# Side-chain replacements in a nanobody against a RelE/ParE family toxin

Target, a bacterial type II toxin-antitoxin system RelE/ParE family toxin (possibly one domain of it): MIKSFRDQETQKVFSRQRSRKLPPDIQQVAYRKLRMLSNAQTLADLRIPPANRLEKLAGDRAGQYSIRINDQWRICFEWHDGGAYKVEIVDYH

Starting nanobody (VHH): QVQLVESGGALVQPGGSLRLSCAASGFTDDDLILRWYRQAPGKEREWVAGMLLRDGSTSYEDSVKGRFTISRDDARNTVYLQMNSLKPEDTAVYYCNVRDGDDYWGQGTQVTVSS

In silico complex, binder last:
């Protein structure tokens, strides 16, 4: 379950509202990934499919995980107590 | 109305094999993960394996990797858990689960691995 968002644009995508700040061509895939995140019970769920490339982040994002939308864009989040916190669509370019 | 019904639980000897079935219907879409959980008496329910319904991708708990396999029938109505090289530690009630907003659970099927 998603417990909180880091920004309004990610929240808009999850609510099926178009973001004018995010590329239009990633928003449908981003919605599907956010829905998967919302329906996850454990981190193990997020290894499915393998293309998610679930990764524990380091450096400035230590304590976070990411799953991929594509080669450039990711969803970053904190995970604890069976929920995702501070969920954010991030440009990893 | 998600509906989940497990079947196929039995008594088997160590080293044996068993195939569990989860008859599953009522999903709003296929971007959902169907999961197998198990619960031994007096223990917490533990995640065993999962499958994304849309593309059939799977993941397994480390202790069952190489021994258990999730598959799905051509009609997409039933998900299987093939369990090989069974050990006494695999003895549990096995449940299938889907979260589609709410959590949906079957009633479970008993697997007993004993001499």
């Amino acid at each position: 379950m998603i417990k909180s968002f880091r920004d309004q644009e990610t929240q808009k995508v999850f609510s099926r509202q178009r973001s004018r700040k995010l590329p239009p061509d990633i928003q449908q895939v981003a919605y599907r990934k956010l829905r998967m995140l919302s329906n996850a019970q454990t981190l193990a769920d997020l290894r499915i499919p393998p293309a998610n490339r679930l990764e524990k982040l380091a450096g400035d994002r230590a304590g976070q995980y990411s799953i991929r939308i594509n080669d450039q864009w990711r969803i970053c989040f904190e995970w604890h107590d069976g929920g995702a916190y501070k969920v954010e669509i991030v440009d990893y370019h | 109305q998600v509906q989940l019904v497990e079947s196929g639980g039995a008594l088997v000897q160590p080293g044996g094999s068993l195939r569990l079935s989860c008859a599953a219907s009522g999903f709003t879409d296929d971007d959902l993960i169907l999961r197998w959980y198990r619960q031994a008496p007096g223990k917490e329910r533990e995640w065993v394996a999962g499958m994304l319904l849309r593309d059939g991708s799977t993941s397994y708990e480390d202790s069952v990797k190489g021994r258990f396999t999730i598959s799905r029938d051509d009609a997409r109505n039933t998900v299987y858990l093939q369990m090989n090289s069974l050990k006494p530690e695999d003895t549990a009630v096995y449940y299938c689960n889907v979260r589609d907003g709410d959590d949906y659970w079957g009633q479970g099927t008993q697997v007993t691995v004993s001499s």

The site on the target was largely helical, spanning R32 to P50, with Q41, I48 and P49 in loops. The starting nanobody met it with all three CDRs and the framework residues Y37 and W47. Numbering is sequential along each chain and follows no antibody scheme.

All structures and outcomes came from computation, and none was measured experimentally. Each candidate was compared with the current lead, initially the starting nanobody.

## R to E at position 54

Replacing R with E at position 54 in CDR2 left predicted affinity about the same, and the lead was unchanged. The arginine had sat near the like-charged target R32, with which glutamate formed a salt bridge. Binder D31 also gained a salt bridge to target R35. These contacts did not explain the lack of benefit.

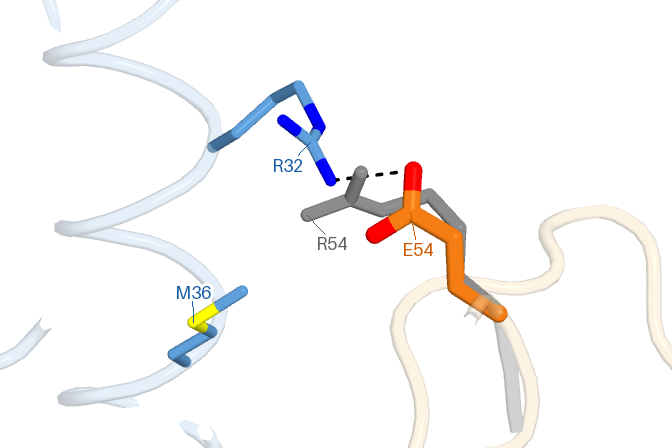
R to E at position 54 near target R32 and M36, with the old side chain gray, the new one orange and target residues blue. Dashes in these pictures mark polar contacts in a single prediction; only those that persist from model to model count as bonds in the text.

## R to K at position 35

With R to K at position 35 in CDR1, the candidate was predicted to bind more tightly and became the current lead. Lysine kept the salt bridge to target D45 and exchanged a hydrogen bond to the target N39 backbone for one to Q41. Binder I33 lost contact with D45. The slimmer cation may have fitted this polar patch better.

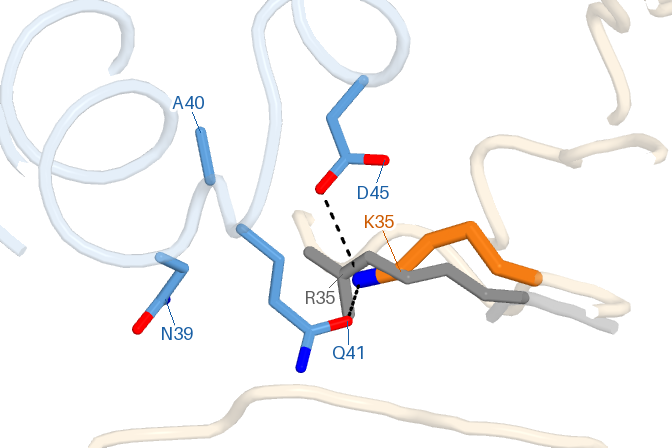
R to K at position 35, with target N39, A40, Q41 and D45.

## L to V at position 52

L to V at position 52 in CDR2 was expected to hurt greatly and was discarded. Leucine had rested against target P49, whereas the valine candidate could not be docked reliably. The shorter side chain may have been unable to reach the proline.

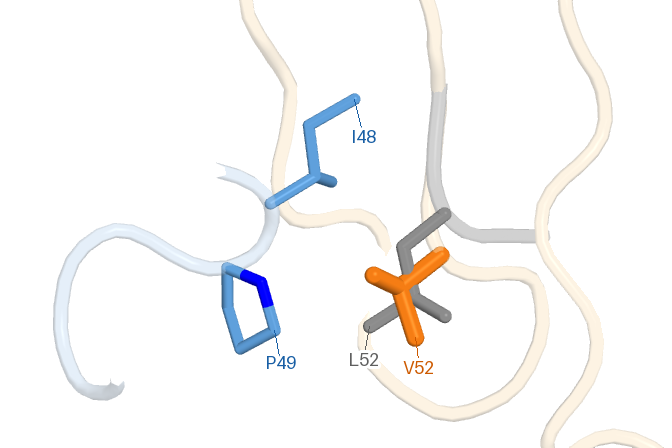
L to V at position 52, with target I48 and P49.

## D to Q at position 103

Predicted affinity was lower after D to Q at position 103 in CDR3, so the lead stood. Glutamine still touched target Q41 but lacked the aspartate's hydrogen bond to it. Binder W47 also lost its contacts with target A44 and D45. These losses apparently outweighed new packing by binder I33 and L52.

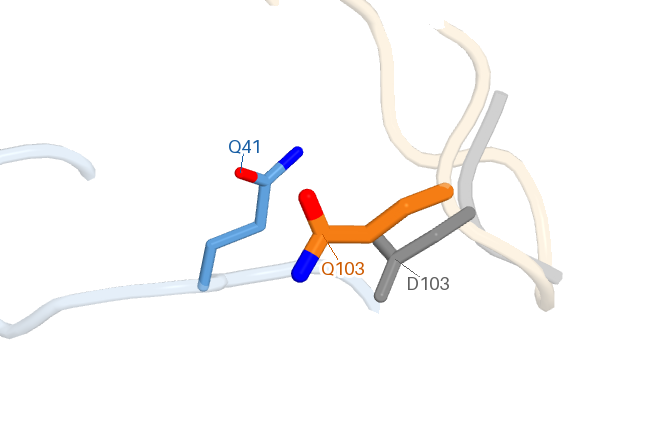
D to Q at position 103, with target Q41.

## R to K at position 99

R to K at position 99 in CDR3 was predicted to diminish binding and was not kept. Arginine had lain along target N39, A40 and Q41, hydrogen bonding to the A40 backbone. Lysine touched only N39 and Q41, and binder W47 lost its contacts with target A44 and D45. Positive charge alone seemed insufficient here.

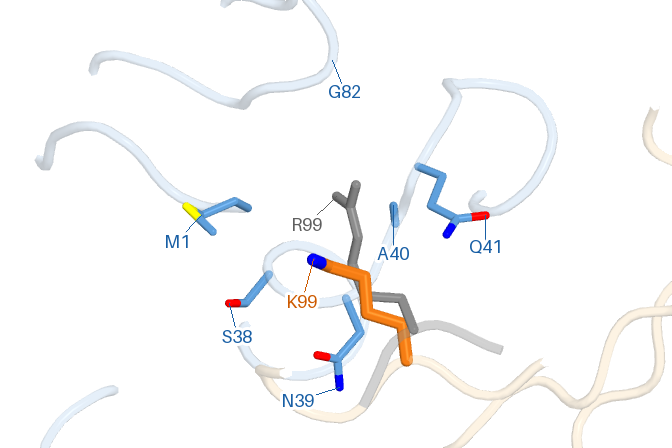
R to K at position 99, with target residues including N39, A40 and Q41.

## S to A at position 59

S to A at position 59 in CDR2 was expected neither to help nor to hurt, and serine stayed. Both residues lay against target I48, suggesting that this contact did not need the hydroxyl. New contacts from binder W47 to target R47 and from binder W105 to target Q41 brought no evident advantage.

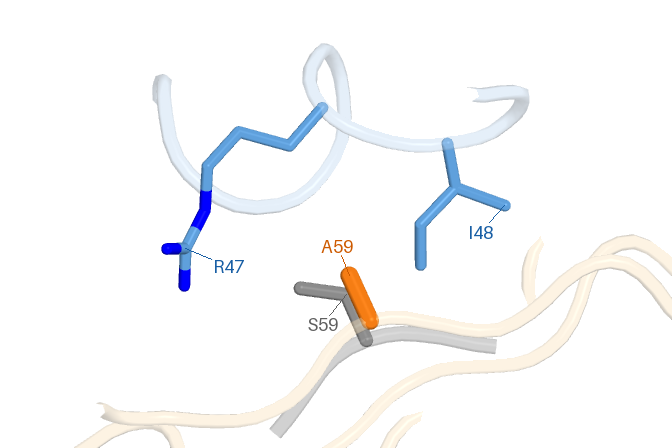
S to A at position 59, with target R47 and I48.

## I to P at position 33

I to P at position 33 in CDR1 was predicted to boost binding and was carried forward. Proline preserved the nonpolar contact with target I48. Binder L32 now reached target N39, and binder Y37 gained packing against target Q41 and a hydrogen bond to T42, although binder N97 lost its bond to Q41. Proline restricts the backbone and may have settled the neighboring residues more favorably.

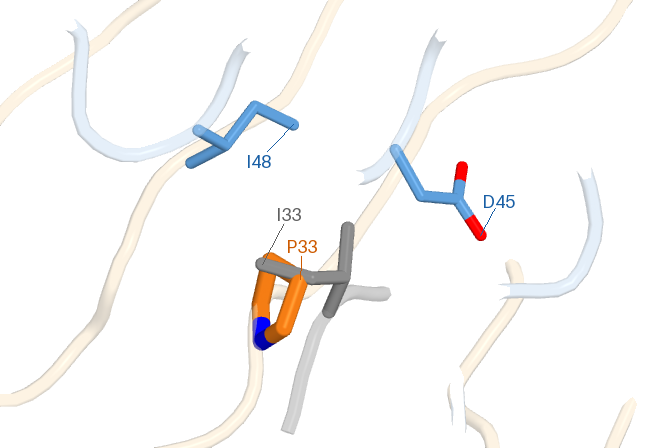
I to P at position 33, with target D45 and I48.

## L to Y at position 32

The candidate with L to Y at position 32 in CDR1 was predicted to bind far more weakly and was dropped. Leucine had nestled against target R35 and N39, while tyrosine only grazed N39. Binder Y37 and L52 lost packing against target Q41 and M36, respectively. The ring was probably too bulky to lie where leucine had.

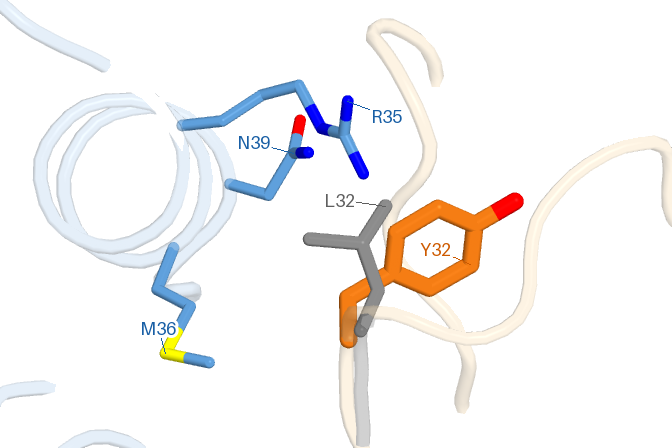
L to Y at position 32, with target R35, M36 and N39.

## S to V at position 57

After S to V at position 57 in CDR2, predicted affinity was much lower, and the lead was retained. Serine had only skimmed target I48, P49 and P50, yet with valine the modelled placement became uncertain. Such light contacts did not explain so large an effect, though a branched side chain may have crowded the spot.

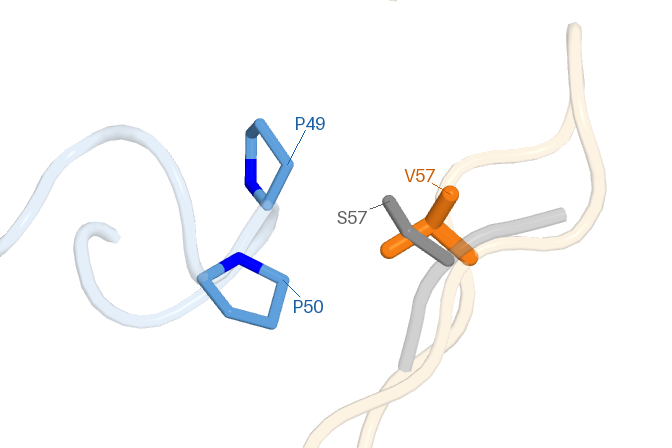
S to V at position 57, with target P49 and P50.

## L to Y at position 52

L to Y at position 52 was expected to hurt and was set aside. Tyrosine touched target M36 and P49 just as leucine had, but binder Y37 lost its packing against target Q41. Together with the valine result, this suggested that leucine offered sufficient reach without excess bulk.

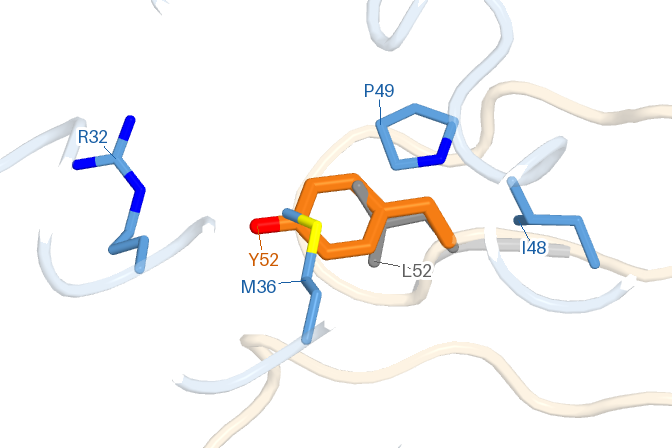
L to Y at position 52, with target R32, M36, I48 and P49.

## R to H at position 99

R to H at position 99 was predicted to diminish binding sharply, leaving the lead in place. In that lead, arginine touched target N39 and hydrogen bonded to Q41 and the A40 backbone. No dependable arrangement emerged with histidine, which is shorter and mostly uncharged and probably could not reproduce those bonds.

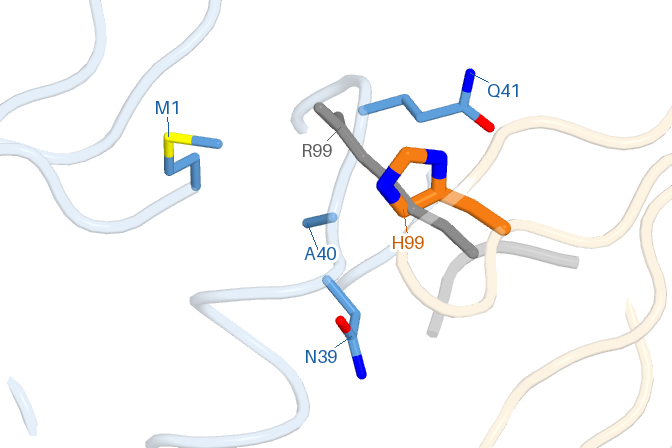
R to H at position 99, with target M1, N39, A40 and Q41.

## D to F at position 100

Predicted affinity was far lower with D to F at position 100 in CDR3, and aspartate was kept. Its salt bridge to target R35 gave way to a marginal contact between phenylalanine and target N39. Loss of the charge pair, the added bulk or both could have been responsible.

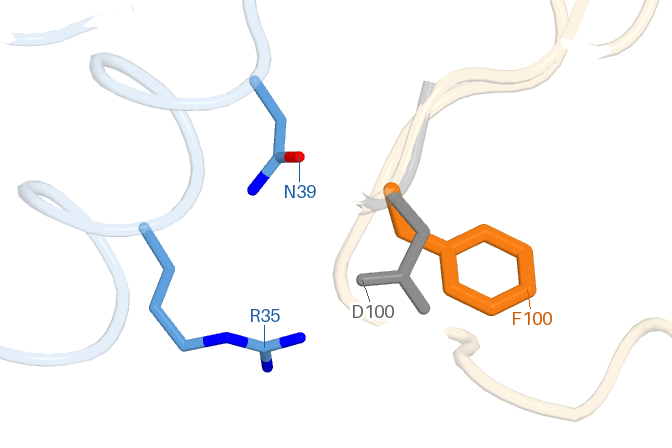
D to F at position 100, with target R35 and N39.

## R to V at position 99

The candidate carrying R to V at position 99 was predicted to bind much more weakly and was rejected. Its position on the target could not be established with confidence. Valine has no side-chain donor to replace arginine's bonds to target A40 and Q41. All the replacements here pointed to a need for arginine's reach and hydrogen-bonding guanidinium group.

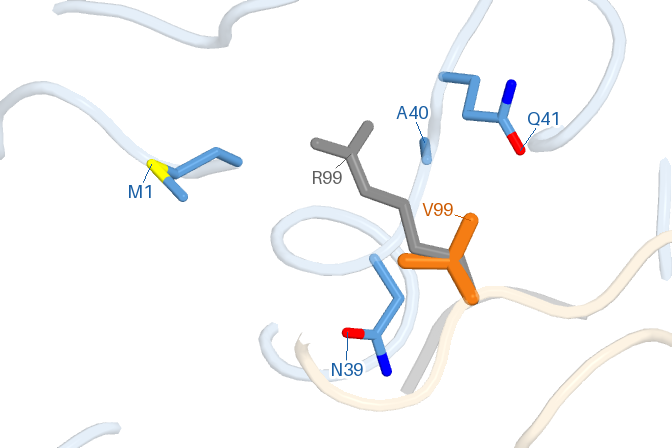
R to V at position 99, with target M1, N39, A40 and Q41.

## S to R at position 59

S to R at position 59 was expected to hurt severely and was not adopted. By this stage, serine lay against target R47 and hydrogen bonded to its backbone. The arginine candidate gave no trustworthy model of the complex. Since alanine had been tolerated earlier, bulk or repulsion from R47 seemed a likelier cause than the missing hydroxyl.

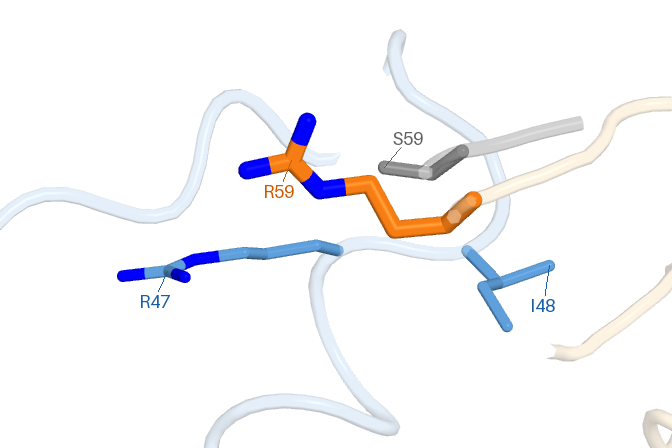
S to R at position 59, with target R47 and I48.

## D to S at position 103

D to S at position 103 was predicted to boost binding, and this candidate became the current lead. Serine kept the hydrogen bond to target Q41 that glutamine had lost. Binder W47 gained packing against target D45, while binder R99 gave up its bond to Q41. A small, neutral hydrogen-bonding residue appeared to suit this position.

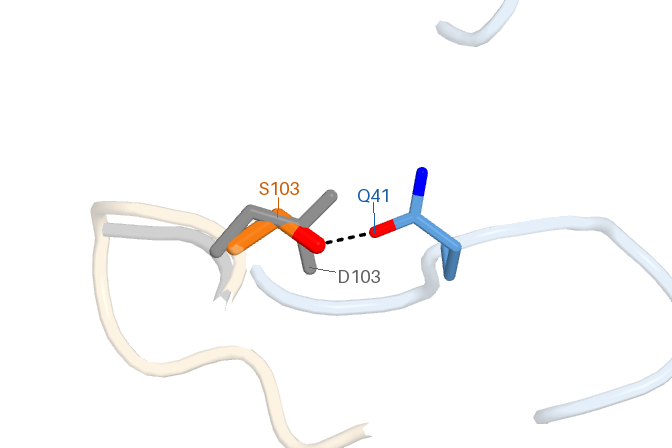
D to S at position 103, with target Q41.

## D to K at position 29

Predicted affinity was essentially unchanged by D to K at position 29 in CDR1, so the lead remained. A salt bridge with target R35 was replaced by a nearby like charge. However, binder D31 formed its own salt bridge to R35, which may have compensated, and binder R99 gained contact with target Q41.

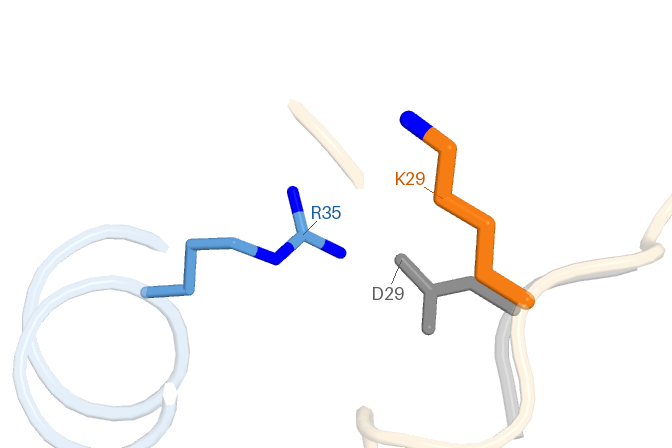
D to K at position 29, with target R35.

## The final design

The best design combined R to K at position 35, I to P at position 33 and D to S at position 103. It was predicted to bind far more tightly than the starting nanobody, and its interface was modelled with confidence.

Final nanobody: QVQLVESGGALVQPGGSLRLSCAASGFTDDDLPLKWYRQAPGKEREWVAGMLLRDGSTSYEDSVKGRFTISRDDARNTVYLQMNSLKPEDTAVYYCNVRDGDSYWGQGTQVTVSS

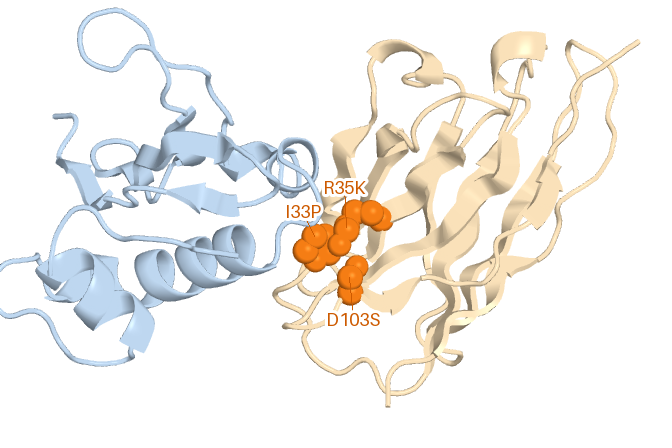
The whole final complex, with the target pale blue, the binder pale orange and the side chains that differ from the start as orange spheres.

## What the target wants from a binder

The predictions favored complementary charges at target D45 and R35, supplied by binder K35 and D100. Along the target's N39 to Q41 stretch, they favored arginine at binder position 99 to reach the A40 backbone, and a small hydrogen-bonding residue at 103 to engage Q41. The charges at binder positions 29 and 54 could each be reversed with little predicted effect.

Nonpolar contacts were best made by side chains of modest size: binder L32 against target R35 and N39, P33 against I48, and L52 against M36 and P49. The framework also contributed, with binder Y37 and W47 contacting the target between Q41 and I48 and binder D62 pairing with target R47, although these positions were not varied.

The predictions favored keeping binder positions 57 and 59 small. They argued against tyrosine at 32 or 52, valine at 52 or 57, arginine at 59, phenylalanine at 100, glutamine at 103 and every replacement tried for R99.